# Nanobody variants against an HxlR family transcriptional regulator

The target, an HxlR family transcriptional regulator from Actinomycetes: MLQNITGRWGVLVLAALADGTCRFSELRRHIDGVSERMLSQTLQNLERDGLVRRNVLTTIPPHVEYSLTGLGSRITEPLLALITLVEESVPEIVAAQTRHDRAG

The starting binder, a 123-residue nanobody: QVQLQESGGGLVQPGGSLRLSCAASGFYFSHYEDNWVRQAPGEGREWVSSIFSRSGRTYYADSVKGRFTIARDNVKNTLYLLMDSLKSDDTAVYYCARTNLLLRFFGQNSESWGQGTQVTVSS

Predicted complex (target, then binder):
């Protein structure tokens, strides 16, 4: 379970869906470098975990959309907040690394 | 894809003021860092200022502290740079850039750039 939400593709899928409902092709376009197989597996795993909902709106022609569940939203928010905090803190982290390396 | 377009550049006298705008359109994502970067004739690009979308924290290069103010209007999805007490050294093409923080975290191509707007400070 934790592996599905802390890996590269899981995080990027959850992040895209936090910004709104998406079709498979939209997710593929948004997530650079993901293969169809990897995206499909990621979505299936997140659906199995109860974090993503797959909505079949029509079957002919096929119209399938993905969105976060309530649980998906509750887990995604702190996950993205943590990642964003790390990225905003890079100047402080680099400064700390420099001080440590000079003291060594 | 995020598309960025700068505007508001022009010719001003030393000591004058100018407000640059950067309108964002296209694909939306909520975790980003917006930057102003400038390039004087014959020089490399110089970072000017940053603002983070979630925290709202702002950062400035020493050369512009106290004179420039970065701001965002989230409703209009527009980034601003308010430039006061302009000097000849501020003459440059000013670019806005947006970095997707999640893509950067994972080492992916994360930056989108505008086309630039010219600011010229001369008497």

The site is mostly helical. It combines the target's hydrophobic V11, L12, L80, I83 and V86 with polar residues such as R8, D19, T84, E87 and E88, and takes in loop residues C22 and D32. The nanobody meets it with its three binding loops, CDR1, CDR2 and CDR3. Numbering is sequential along each chain and follows no antibody scheme.

All structures and binding effects here are computed predictions, and nothing has been measured. Each variant is compared with the parent sequence, the best design up to that point.

## 1. F105->K

Q: Tell me what F105->K does to affinity for the target.

A: It lowers predicted affinity, so the parent sequence stays. In CDR3, F105 lies against the target's I83, V86 and E87. The lysine variant cannot be placed reliably, but a charge plausibly suits this largely hydrophobic patch poorly.

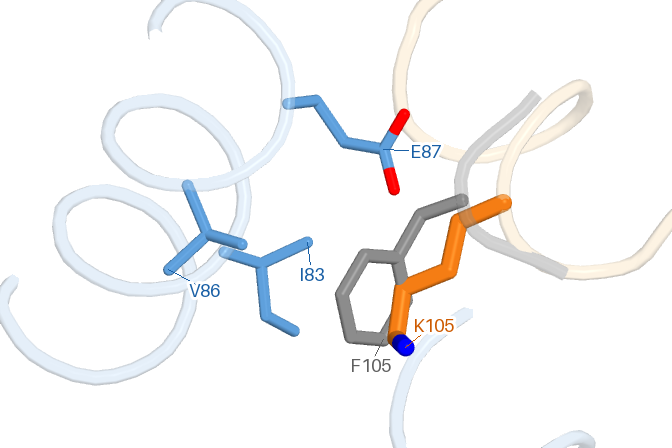
F105->K, with the old side chain gray, the new one orange, and target residues I83, V86 and E87 blue. Each close-up shows one of several predicted models, with close polar atoms joined by dashes; a bond that most other predictions lack is treated as absent in the text.

## 2. F52->I + R104->N

Q: Would you expect F52->I + R104->N to loosen this binder's hold on the target?

A: Yes, the modelled hold loosens, and both are dropped. At CDR2 position 52, isoleucine still touches target E88. In CDR3, R104 forms a salt bridge with target E87 and bonds to its backbone, whereas asparagine offers only a neutral hydrogen bond. Either replacement could be responsible.

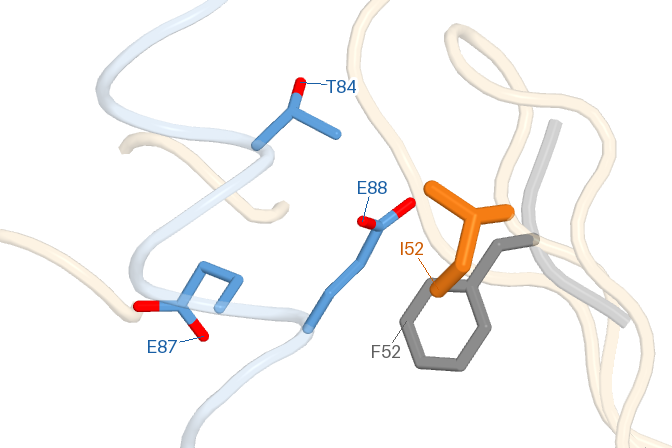
F52->I beside target T84, E87 and E88.

## 3. F27->W + Y28->P

Q: Does F27->W + Y28->P reduce the binder's affinity for the target?

A: No, predicted affinity increases, and both CDR1 replacements enter the parent sequence. Tryptophan keeps the contact with target H30 and also reaches C22, while proline only grazes target D19, where tyrosine rested. Binder R54 loses its salt bridge to target E77. The broader ring or a stiffer loop may outweigh these losses.

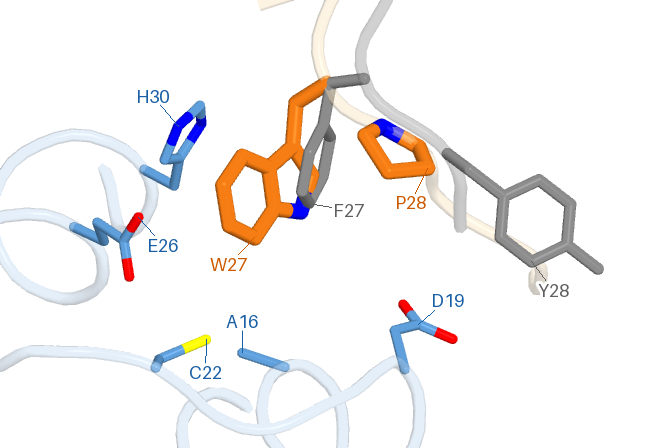
F27->W + Y28->P near target D19, C22 and H30.

## 4. S55->G

Q: What does S55->G do to affinity for the target?

A: It lowers computed affinity, so serine stays. This CDR2 residue hydrogen-bonds to target E88, and glycine, lacking a hydroxyl, makes no lasting contact. That probably contributes to the decline, though binder Q108 also loses touch with target R8.

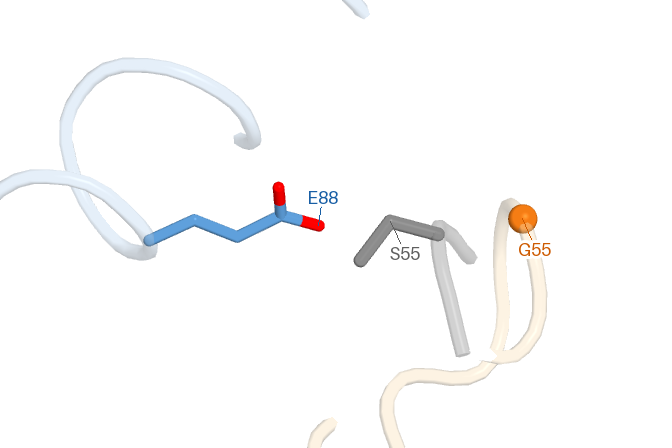
S55->G beside target E88.

## 5. L102->Y + L103->V

Q: Would you expect L102->Y + L103->V to loosen the binder's hold?

A: Yes, the predicted hold loosens greatly, and neither is kept. Both CDR3 leucines touch target L12, and L102 also meets L80 and I83. The variant has no dependable modelled position. Tyrosine may be too bulky or valine too short, but their effects cannot be separated.

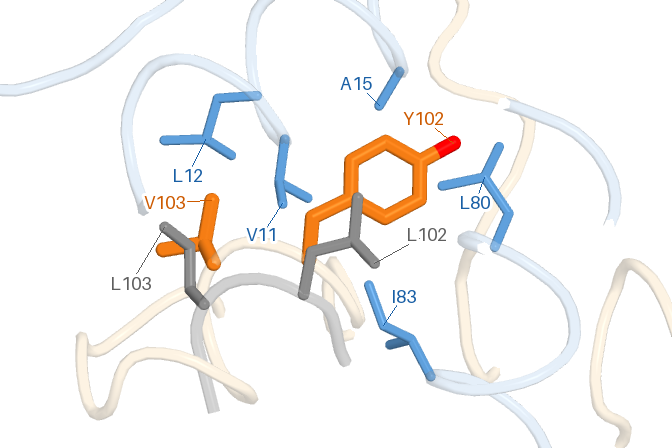
L102->Y + L103->V among target L12, L80 and I83.

## 6. W27->F + Q108->L

Q: Does W27->F + Q108->L reduce affinity for the target?

A: No, predicted affinity seems steady, and the parent sequence stands. Like tryptophan, phenylalanine touches target C22 and H30, and it adds A16. In CDR3, leucine gives up glutamine's hydrogen bond to target R8 and merely brushes R8 and L12. Both replacements may be tolerated, or their effects may cancel.

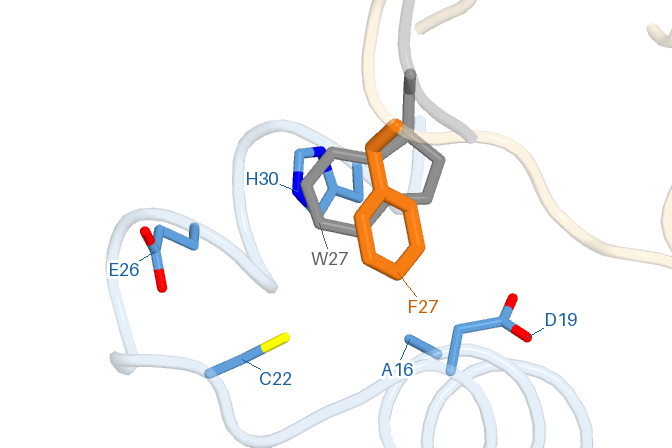
W27->F near target A16, C22 and H30.

## 7. F105->D + F106->W

Q: Tell me what F105->D + F106->W does to affinity.

A: It lowers predicted affinity sharply, so both CDR3 phenylalanines remain. F105 covers target I83, V86 and E87, while F106 covers target G7, R8 and V11. No trustworthy complex emerges for the variant. Aspartate could be repelled by E87, and tryptophan could crowd its neighbours.

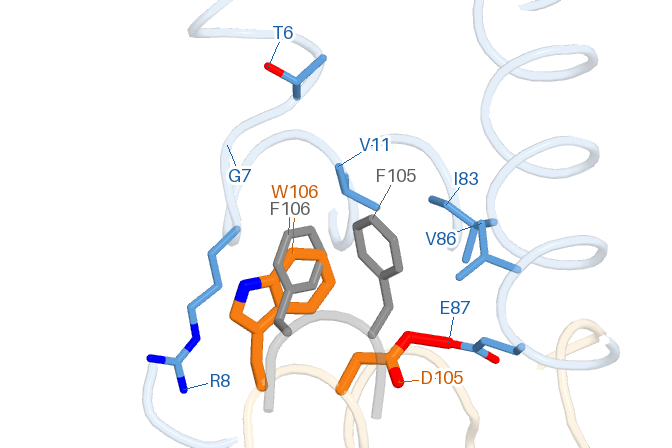
F105->D + F106->W with target R8, V11, I83, V86 and E87.

## 8. F52->I + R57->E

Q: Would you expect F52->I + R57->E to loosen the hold on the target?

A: Yes, the computed hold loosens, and this CDR2 pair is discarded. Isoleucine still meets target E88, but glutamate loses arginine's faint contact with it, and binder S55 loses its hydrogen bond there. An added acid may be unwelcome, although F52->I, shared with variant 2, is also a suspect.

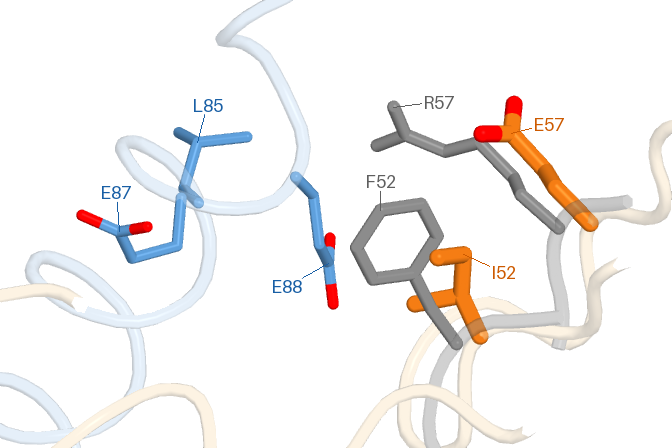
F52->I + R57->E near target L85, E87 and E88.

## 9. F105->I

Q: Does F105->I reduce the binder's affinity?

A: Yes, modelled affinity falls steeply, so phenylalanine stays. Isoleucine still touches target I83 and V86 but trades packing against E87 for a backbone hydrogen bond. Neighbouring binder R104 loses its own packing and backbone bond with E87, suggesting that the ring also helps position the loop.

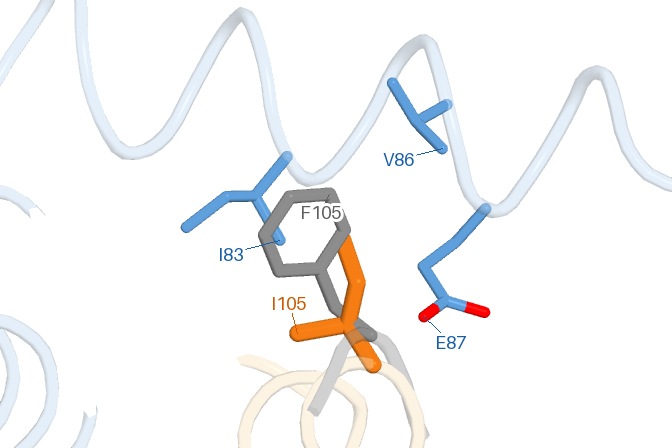
F105->I against target I83, V86 and E87.

## 10. S30->H + R54->D

Q: What does S30->H + R54->D do to affinity for the target?

A: It raises predicted affinity, and both are carried forward. In CDR1, histidine hydrogen-bonds to target D19, which serine scarcely reached. In CDR2, aspartate keeps the contact with target T84 and gains a backbone hydrogen bond to E88, despite their like charges. Binder S55 adds a backbone bond to E88 too, while binder F52 reaches target P91 and binder R57 pairs with target E92. CDR2 may sit better, but neither replacement earns the credit alone.

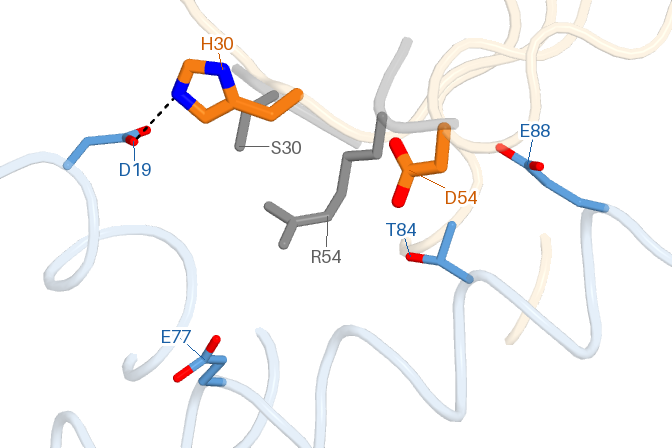
S30->H + R54->D with target D19, E77, T84 and E88.

## 11. Y32->P

Q: Would you expect Y32->P to loosen this binder's hold?

A: Yes, the predicted hold is far looser, so tyrosine stays. This CDR1 residue only skims target E88, and proline makes no stable contact. Elsewhere, binder F52 and Y59 leave target P91, and binder R57 parts from target E92. Proline's constrained backbone may distort CDR1 and shift the adjacent CDR2.

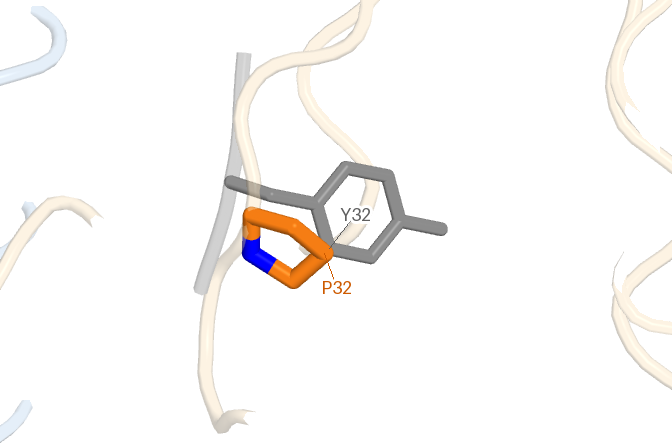
Y32->P, with no target residue close enough to draw.

## 12. F52->L + S55->D

Q: Does F52->L + S55->D reduce affinity for the target?

A: Yes, computed affinity drops greatly, and neither is adopted. Leucine keeps target E88 but loses P91. Aspartate replaces serine's hydrogen bonds to E88 with a nearby negative charge, and binder D54 loses its backbone bond there. Repulsion and lost packing could both contribute.

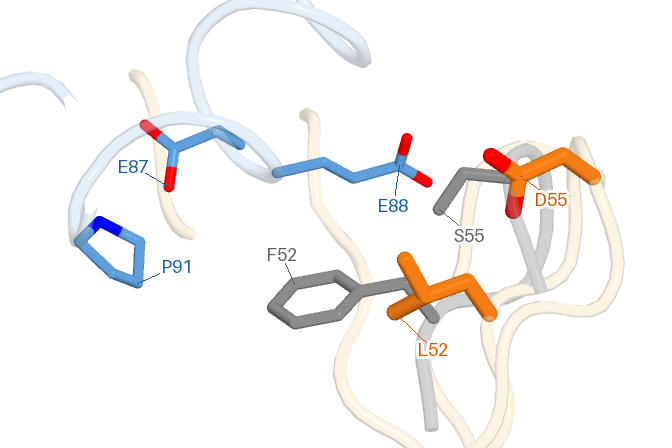
F52->L + S55->D near target E87, E88 and P91.

## 13. L102->I

Q: Tell me what L102->I does to affinity.

A: It raises predicted affinity and joins the parent sequence. Both isomers rest on target L80 and I83, so their direct contacts do not explain the gain. The altered branching may adjust the wider fit: binder H31 regains L80, binder W27 reaches target D19, and binder F106 replaces L103 against target L12, although some polar contacts disappear.

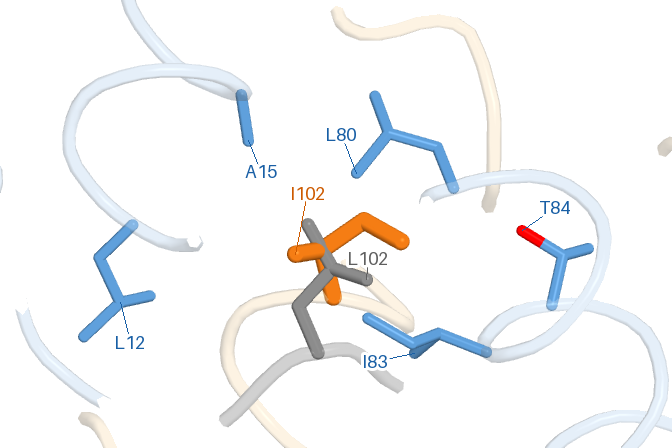
L102->I among target L12, L80 and I83.

## 14. D54->H

Q: Would you expect D54->H to loosen the hold on the target?

A: Yes, the modelled hold loosens, and aspartate remains. Histidine still touches target T84 and removes the like charge near E88, but it loses the backbone hydrogen bond to E88. Preserving that bond's geometry appears to matter more than relieving the repulsion.

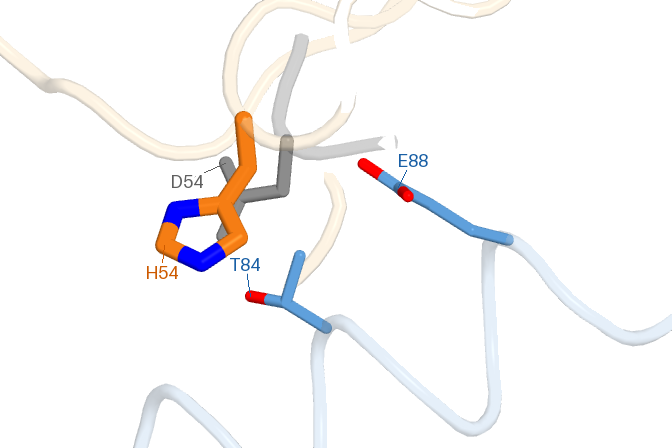
D54->H beside target T84 and E88.

## 15. S53->T + S55->R

Q: Does S53->T + S55->R reduce the binder's affinity?

A: Yes, predicted affinity decreases, so both CDR2 serines stay. Each hydrogen-bonds to target E88, whereas threonine hardly reaches it and arginine finds no consistent partner, despite its complementary charge. Binder D54 also loses its backbone bond. Larger side chains may disrupt this turn.

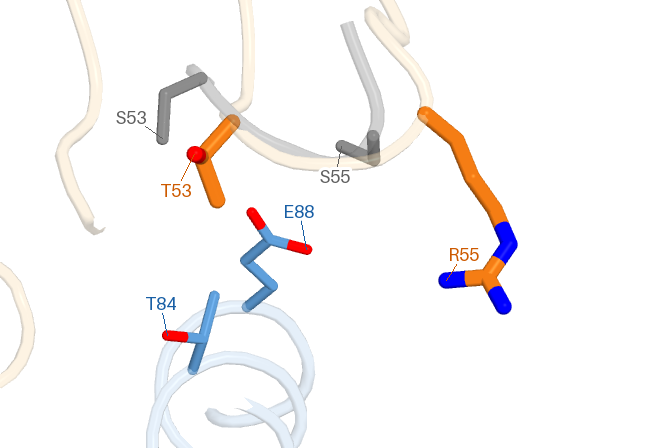
S53->T + S55->R near target T84 and E88.

## 16. F29->Y + D54->N

Q: What does F29->Y + D54->N do to affinity for the target?

A: It leaves computed affinity about the same, and the parent sequence is retained. Either ring at CDR1 position 29 only brushes target D19. Asparagine preserves aspartate's contact with target T84 and backbone bond to E88, suggesting that shape matters more than charge at position 54.

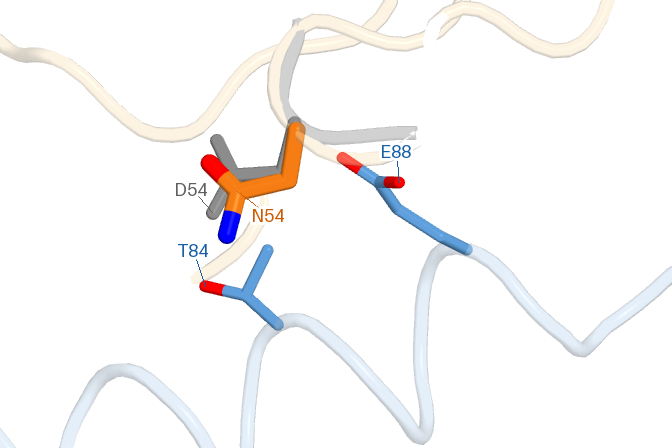
D54->N beside target T84 and E88.

## 17. F105->M

Q: Would you expect F105->M to loosen this binder's hold?

A: Yes, the predicted hold loosens greatly, and phenylalanine is kept. Methionine touches the same target residues, I83, V86 and E87, so the contacts alone leave the loss unexplained. A flexible chain may be a poor substitute for a flat, rigid ring.

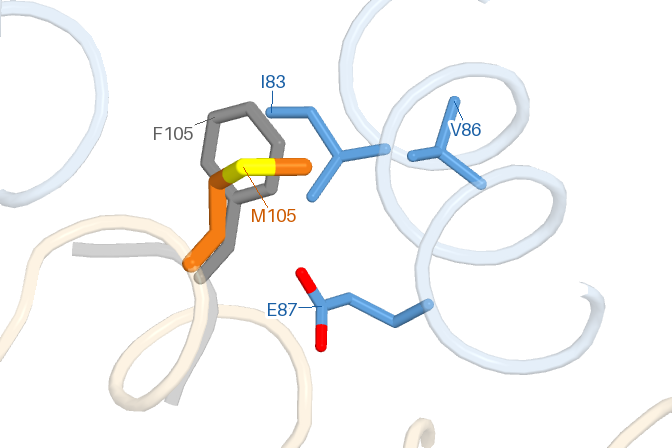
F105->M against target I83, V86 and E87.

## The resulting design and the target's preferences

The best design overall is variant 13: QVQLQESGGGLVQPGGSLRLSCAASGWPFHHYEDNWVRQAPGEGREWVSSIFSDSGRTYYADSVKGRFTIARDNVKNTLYLLMDSLKSDDTAVYYCARTNLILRFFGQNSESWGQGTQVTVSS

It carries F27->W + Y28->P + S30->H + R54->D + L102->I. Its predicted binding is far better than the starting binder's, and its interface is modelled with confidence.

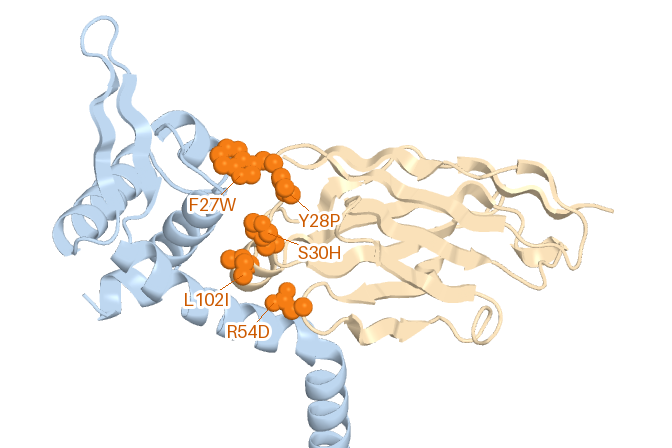
The whole final complex, with the target pale blue, the binder pale orange, and side chains that differ from the start as orange spheres.

In CDR3, the predictions favor hydrophobic side chains of particular shapes. The clearest preference is phenylalanine at 105, over target I83, V86 and E87, where lysine, isoleucine and methionine each fall short. Isoleucine is preferred to leucine at 102, against target L80 and I83. Binder F106 covers target V11 and L12, and binder R104 pairs with target E87, though neither is tested alone.

In CDR2, they favor a compact polar turn that hydrogen-bonds to target E88: serines at 53 and 55, with aspartate or apparently asparagine at 54, next to F52. In CDR1, they favor W27 and P28 as a pair, although phenylalanine seems acceptable at 27, near target C22. Binder H30 is supported only alongside D54.

The replacements to avoid, by these predictions, are those that remove the ring at 105, put proline at 32, or disturb the hydrogen bonds to target E88. Bulkier residues at 102 and charged ones at 55 also look risky, though each is seen only with another replacement.